# Side-chain swaps in a minibinder against a Capnocytophaga ribonuclease

The surface covered by the binder lay on an extracellular ribonuclease from Capnocytophaga. It comprised a helix bearing acidic side chains and exposed isoleucines, together with a neighboring patch rich in asparagine, proline and tyrosine. The binder, a helical protein of 92 residues, met it with helices 1 and 6.

Target sequence: MKKLLIISSLITFIACGGENLKENPNDPYKKIEEIQKRKEAYTPHLPINYQKITVPSKLKYYYQSINFNKNGEALKEDLAILTITKHTKILAYGERHPFLEKANADPNNPQNILLVYTGESRPKSHIQKRYNSQGDVNTEHIYPQSYLKKYNNPESPLGDLHHLQYIDSNMNSSRGNLPYGEGKGEANRSTKGKFWYPSDEYKGDIARMIMYMYLRYNLPWNHVSTEGIGLFLKWNAEDRVSPLELQRNNEIEQAQGNRNPFIDNPYLATKIFGEIKNYSPENSWK

Starting binder sequence: MKMIVIDGLHELRKDPDVLEMLRKGEITAIFKKYAEGKINKEELEKEVKKVLEREGREELYEDFKAFIELVSFLSDKKDLRIVVRVMEEIAK

Predicted starting complex, target first:
């Protein structure tokens, strides 16, 4: 009984924590309630009523085979198959630069690329292949490379432009393979260095790239978040699609054939996965 | 496992004649019979070989045999169904 109660308290919903011991910060019931509140805050729910979507005419060529009256697992499967099937050119990681340079090009300075997390414009000449020096630009695997090596064909996810970004070399080292987690402001190691916060401006970009990697490759959430998909659903709602994301999606389609559907409409994440309470993403296809 | 099979299919489709054979639907129909349990692995290999012989592309048989080996490792009927759906979508 006591062992089951302890396990039950760690797993069960907040309804068990109704007692007024919340006033003591070291109270174990307050800690249990805080854990349950955090889990509730990142638990997605499917909406009762879905917003209507109308695929824009410019995207009908790509999405015309999809029945958007479907939701949940059925829509996820259909969109996954589309994303797989349209991925007609599988780039090796070493082939990335001509295409990634276009995808991340600074529209105001074509000799520069835009760095993830900071938005800094830096000359393409700083892209390094082997050396770590000040001002160097590396490639960031938004889904950490170390976990992709467990995939049976590591070249396919390793070279997928939809999750590759240019990054400052020192920042790349600082992020390492940390899972993502909450923070505020600029990109940093948050929660006493346990997590990587991608910045207020990039958290939506990260969420949509990670959801794409799940859709395309069925990659596990636990390598990228201790809060699972709920973190990315929240960030997808908090941070609207940026002009750079639209540019990347168009250039990457030209390079490898497929699109990230969560950039095209963040509301598709709601239709497939659900949404966090009070965090409804933009519906770009009203 | 399913993803390595999908990657194998993407390698095969690089050949324009393979893509055309998929569009004709005969290769996909043979794999569908396998996914439904109506033919075994050896029968799948034999039927694919017949199509390749008819199309004058017998040299592709070793590539298709390797692909069939990958498909044969899929024990989950859902995964087999998804592979067939990808082949059907490619044909569009």

All structures and binding effects described here were inferred by computation rather than measured. Each variant was built from, and compared with, the working design, meaning the best design up to that point.

## V86A

V86, on binder helix 6, rested against target I81 and I84. For the V86A mutant, predicted target binding was diminished. No reliable bound arrangement emerged, and the swap was dropped. Alanine was probably too short to cover these hydrophobic side chains.

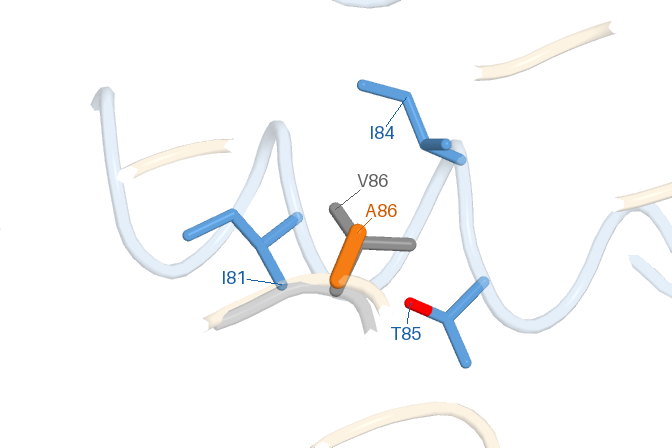
V86A laid onto the earlier design's pose, with the old side chain in gray, the new one in orange and target I81, I84 and T85 in blue. Each close-up shows one of several predicted models, with close polar atoms joined by dashes; some don't hold up in repeat predictions, and the text doesn't count them.

## I4L, H10R and R13M

On binder helix 1, I4 touched target N152, H10 lay against target I90, and R13 hydrogen-bonded to the backbone of target T85. With I4L, H10R and R13M in place, predicted binding fell. The variant could not be placed with confidence and was set aside. Methionine could not have supplied arginine's hydrogen bond, but any of the swaps may have contributed.

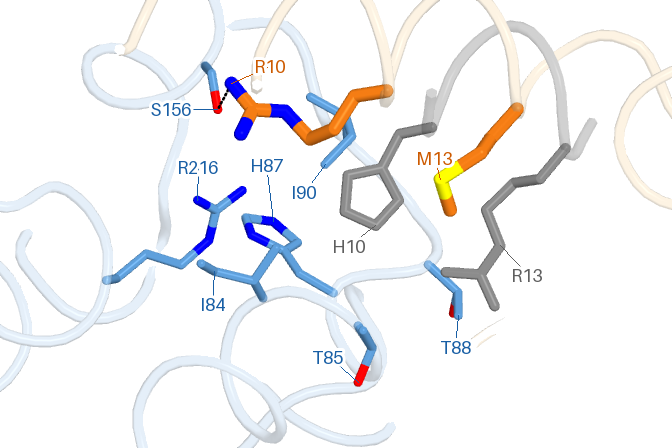
H10R and R13M near target I84, T85, H87, T88 and I90.

## R13T

This swap changed only R13, the binder's link to the backbone of target T85. In this binder, R13T was predicted to reduce binding. The complex became uncertain, and arginine stayed. Threonine can donate a hydrogen bond, but it probably lacked the reach to make this one.

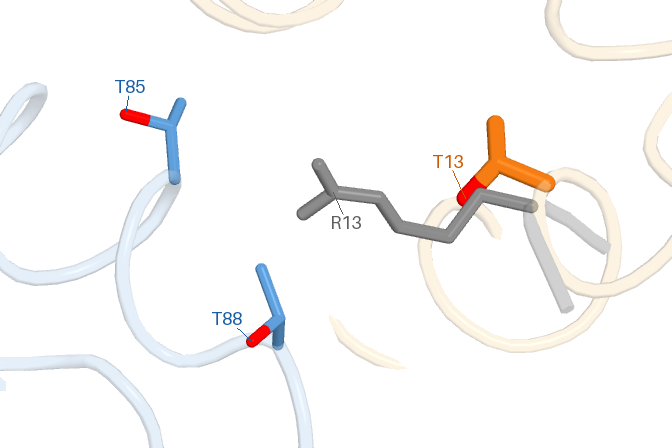
R13T near target T85 and T88.

## R81P

R81, on binder helix 6, formed a salt bridge with target E77. Once R81P was made, the modelled interaction with the target was undermined. No dependable pose remained, and the swap was discarded. Proline removed the positive charge and, lacking a backbone amide hydrogen, may also have distorted the helix.

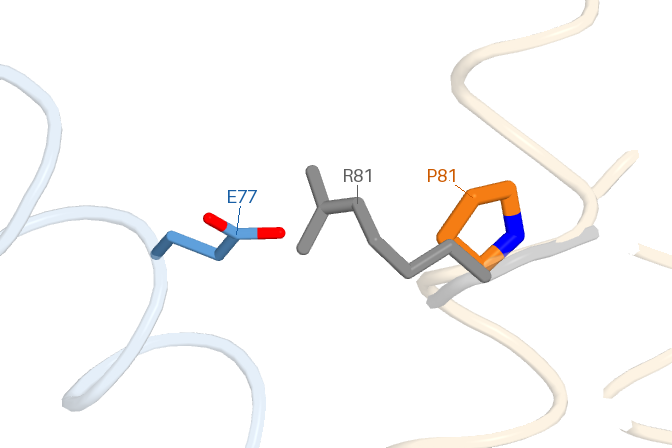
R81P near target E77.

## I6V

I6, on binder helix 1, leaned on target I84. With I6V, the predicted association with the target seemed to hold. Valine still reached I84, suggesting that a slightly smaller branched side chain sufficed. Elsewhere, binder D7 lost its hydrogen bond to target N153, binder R85 settled against target E77, and binder K78 approached the like-charged target K76. The working design kept I6.

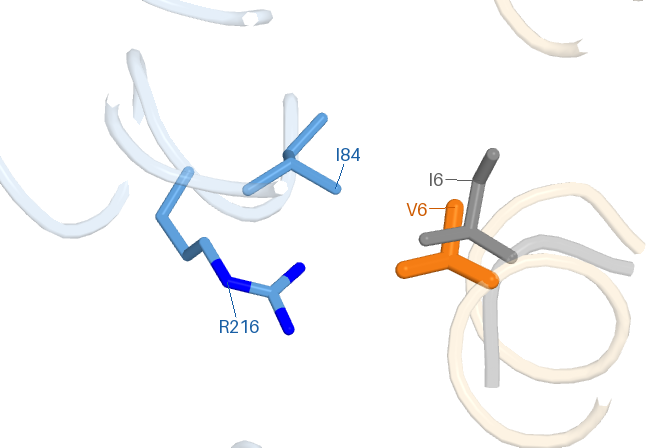
I6V near target I84 and R216.

## I4T, R85F and I90Q

Binder I4 touched target N152, and binder I90 touched target T85. Binder R85 formed salt bridges with target E77 and D78 while lying against target I81. For the mutant carrying I4T, R85F and I90Q, computed binding was diminished. It had no trustworthy pose and was dropped. An uncharged ring facing acidic residues was a plausible cause, although the swaps were not separated.

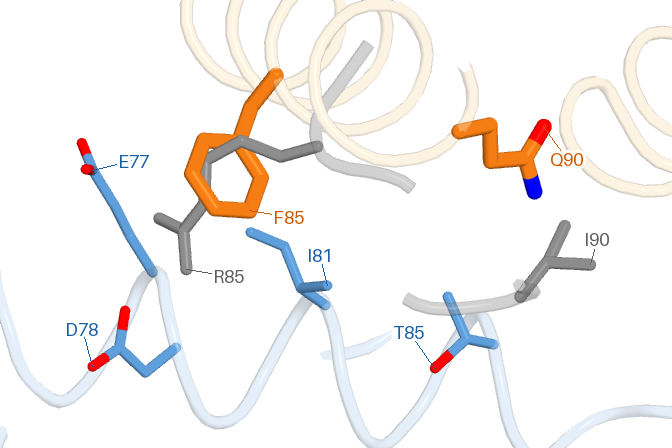
R85F and I90Q near target E77, D78, I81 and T85.

## D7M and V86R

Binder D7 touched and hydrogen-bonded to target N153, while binder V86 covered target I81 and I84. With D7M and V86R in place, predicted binding fell. The binder's position became uncertain, and neither swap was kept. A long, charged arginine probably suited the isoleucines poorly, though D7M may have shared the blame.

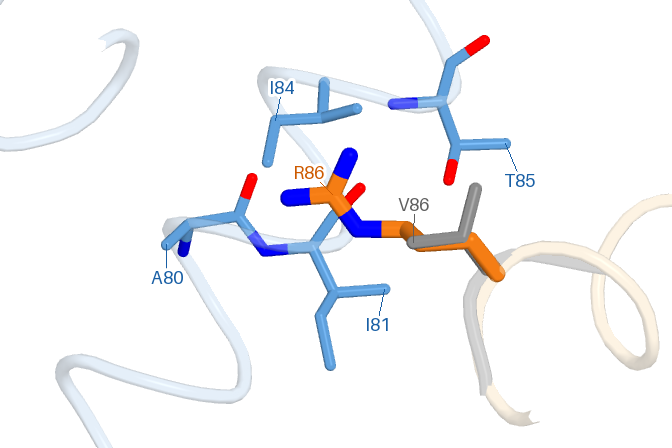
V86R laid onto the earlier design's pose, near target A80, I81, I84 and T85.

## I4H

I4, near the start of binder helix 1, sat against N152 in a target loop. In this binder, I4H greatly boosted predicted binding, and the variant became the working design. Histidine only grazed N152, so the contacts did not explain the gain.

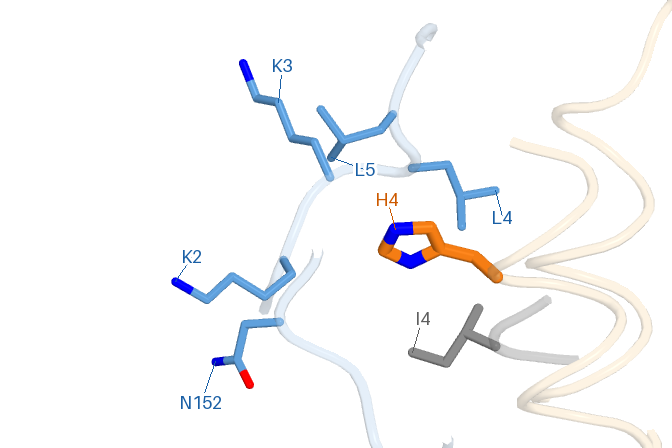
I4H near target N152 and the stretch from K2 to L5.

## R13S and R85N

Binder R13 held the backbone of target T85, and binder R85 engaged target E77, D78 and I81. Once R13S and R85N were made, the modelled interaction was severely undermined. No convincing complex emerged, and both arginines were retained. Short, neutral side chains probably could not replace their reach or, at position 85, the charge.

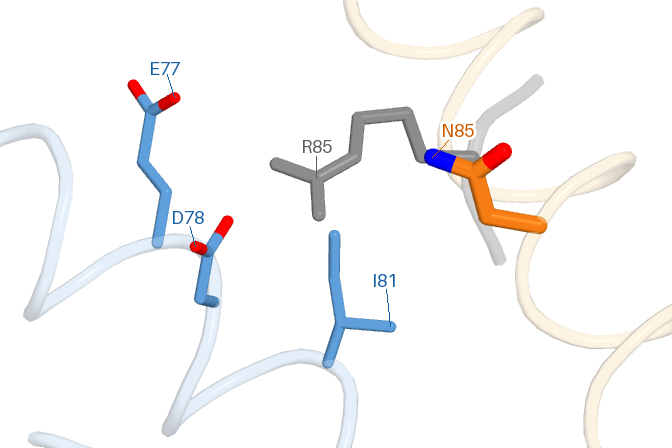
R85N near target E77, D78 and I81.

## H4I and F73L

Binder H4 lightly brushed target N152, whereas F73, on binder helix 5, had no lasting target contact. With H4I and F73L, the predicted association seemed to deteriorate sharply, and the variant was dropped. I4 only skimmed target N152 and N153, and L73 found no steady partner. Undoing I4H was the likely cause, given that swap's effect alone, but F73L could have contributed.

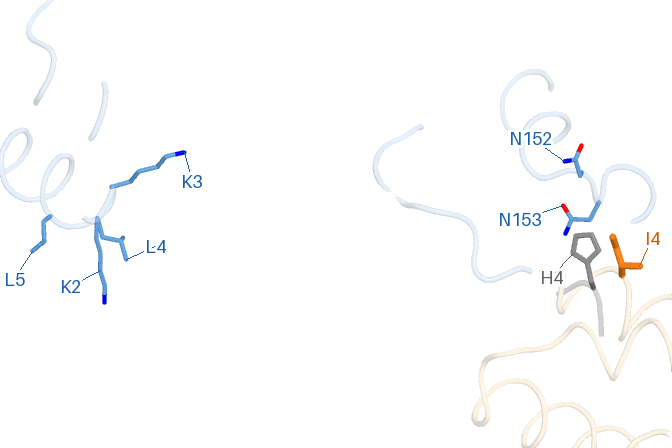
H4I near target N152, N153 and the stretch from K2 to L5.

## D7A and I30A

In the working design, binder D7 now made only glancing contact with target P154 and E155. I30, on binder helix 3, had no stable contact with the target. For the mutant carrying D7A and I30A, predicted binding was greatly enhanced, and both swaps were carried forward.

The binder shifted on the target, with A7 resting on P154 and H4 gaining contact with N153, while A30 remained unengaged. A small methyl group may have let helix 1 settle against the proline, although an indirect effect of I30A could not be excluded.

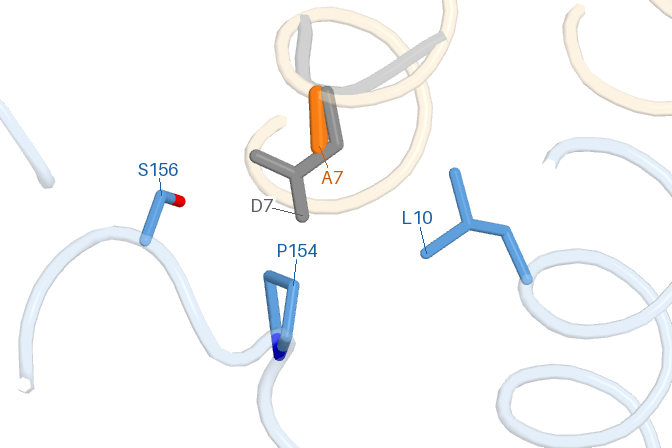
D7A near target L10, P154 and S156, with the old binder laid onto the new pose.

## H4I and G8A

In the shifted pose, binder H4 nestled among target F13, I14, N153 and P154 and hydrogen-bonded to the backbone of N152. Binder G8 grazed target I7 and L10. With H4I and G8A in place, predicted binding fell steeply, and neither swap was kept.

I4 had only a faint contact with target N153, and A8 had no persistent partner. Isoleucine's side chain cannot form histidine's hydrogen bond, which may explain part of the loss, though the effect of G8A was not isolated.

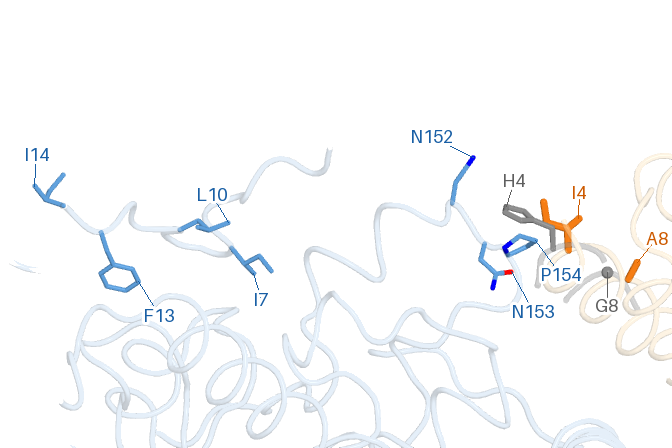
H4I and G8A near target I7, L10, F13, I14 and N152 to P154.

## M3I, A7D and R23K

Binder M3 spread across target N153, P154, P157, Y217 and L219, and binder A7 lay on P154. R23, on binder helix 2, had no steady target partner. In this binder, M3I, A7D and R23K together boosted predicted binding, giving a new working design.

I3 retained contact with target P157 and Y217, D7 hydrogen-bonded to target S156, and K23 stayed unengaged. Binder I82 gained contact with target I81, while H4 lost its packing against target N153. Aspartate had thus been removed in one favorable variant and restored in another. Its value may have depended on the pose, or the accompanying swaps may have driven both gains.

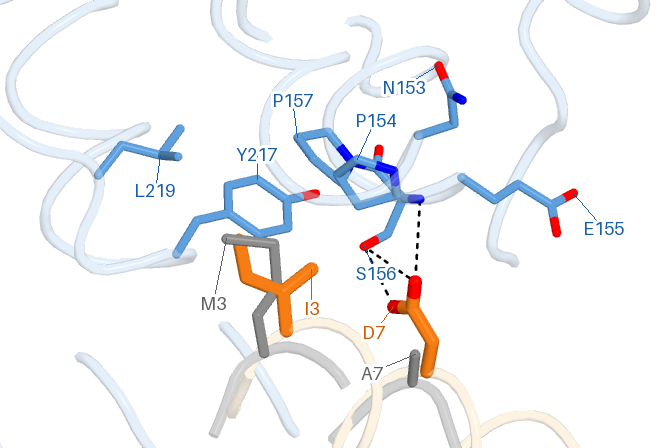
M3I and A7D near target N153 to P157, Y217 and L219.

## I6V and I82Y

Binder I6 touched target I84, and I82, on binder helix 6, lay against target E77 and I81. Once I6V and I82Y were made, the modelled interaction was greatly weakened, and the variant was discarded.

V6 still met target I84, and Y82 contacted target I81 and I84. However, binder I3 left target P157, and binder K78 lost both its salt bridge with target E73 and its proximity to K76. Because I6V alone had been roughly neutral in the starting design, the bulky tyrosine was the likelier cause.

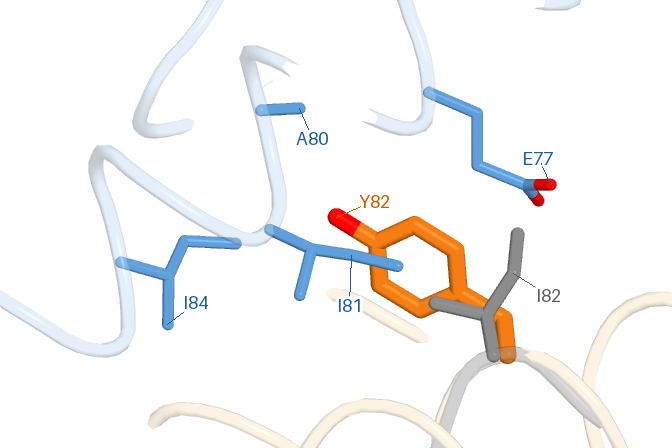
I82Y near target E77, A80, I81 and I84, with the old binder laid onto the new pose.

## The design carrying M3I, I4H, R23K and I30A

The best design overall carried these four swaps, with position 7 back at its original aspartate. Its interface was modelled with confidence, and its predicted binding was far better than that of the starting design.

Final binder sequence: MKIHVIDGLHELRKDPDVLEMLKKGEITAAFKKYAEGKINKEELEKEVKKVLEREGREELYEDFKAFIELVSFLSDKKDLRIVVRVMEEIAK

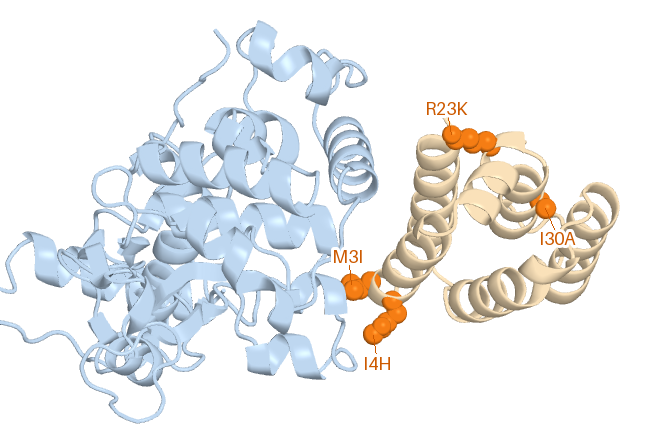
The whole final complex, with the target in pale blue, the binder in pale orange and side chains that differ from the start as orange spheres.

## What this target wanted from a binder

On binder helix 1, the predictions most clearly favored histidine at position 4, which in the final model touched target N152 and P154 and hydrogen-bonded to the backbone of Y151. The favored design placed hydrophobic side chains at position 3, against target P157 and Y217, and at position 6, against target I84. Hydrogen bonds ran from binder D7 to target S156, from H10 to the backbone of target I84 and H87, and from R13 to the backbone of target T85.

On binder helix 6, the predictions favored long, positive side chains, with K78, R81 and R85 facing the acidic patch of target E73, E77 and D78. The compact hydrophobic binder residues I82 and V86 together covered target I81 and I84, while binder E89 lay against target I81 and T85.

The predictions argued against alanine at binder position 86, proline at 81, threonine at 13 and a return to isoleucine at 4. Less directly, from combined swaps, they also disfavored a neutral residue at 85, arginine at 86 and a large aromatic ring at 82.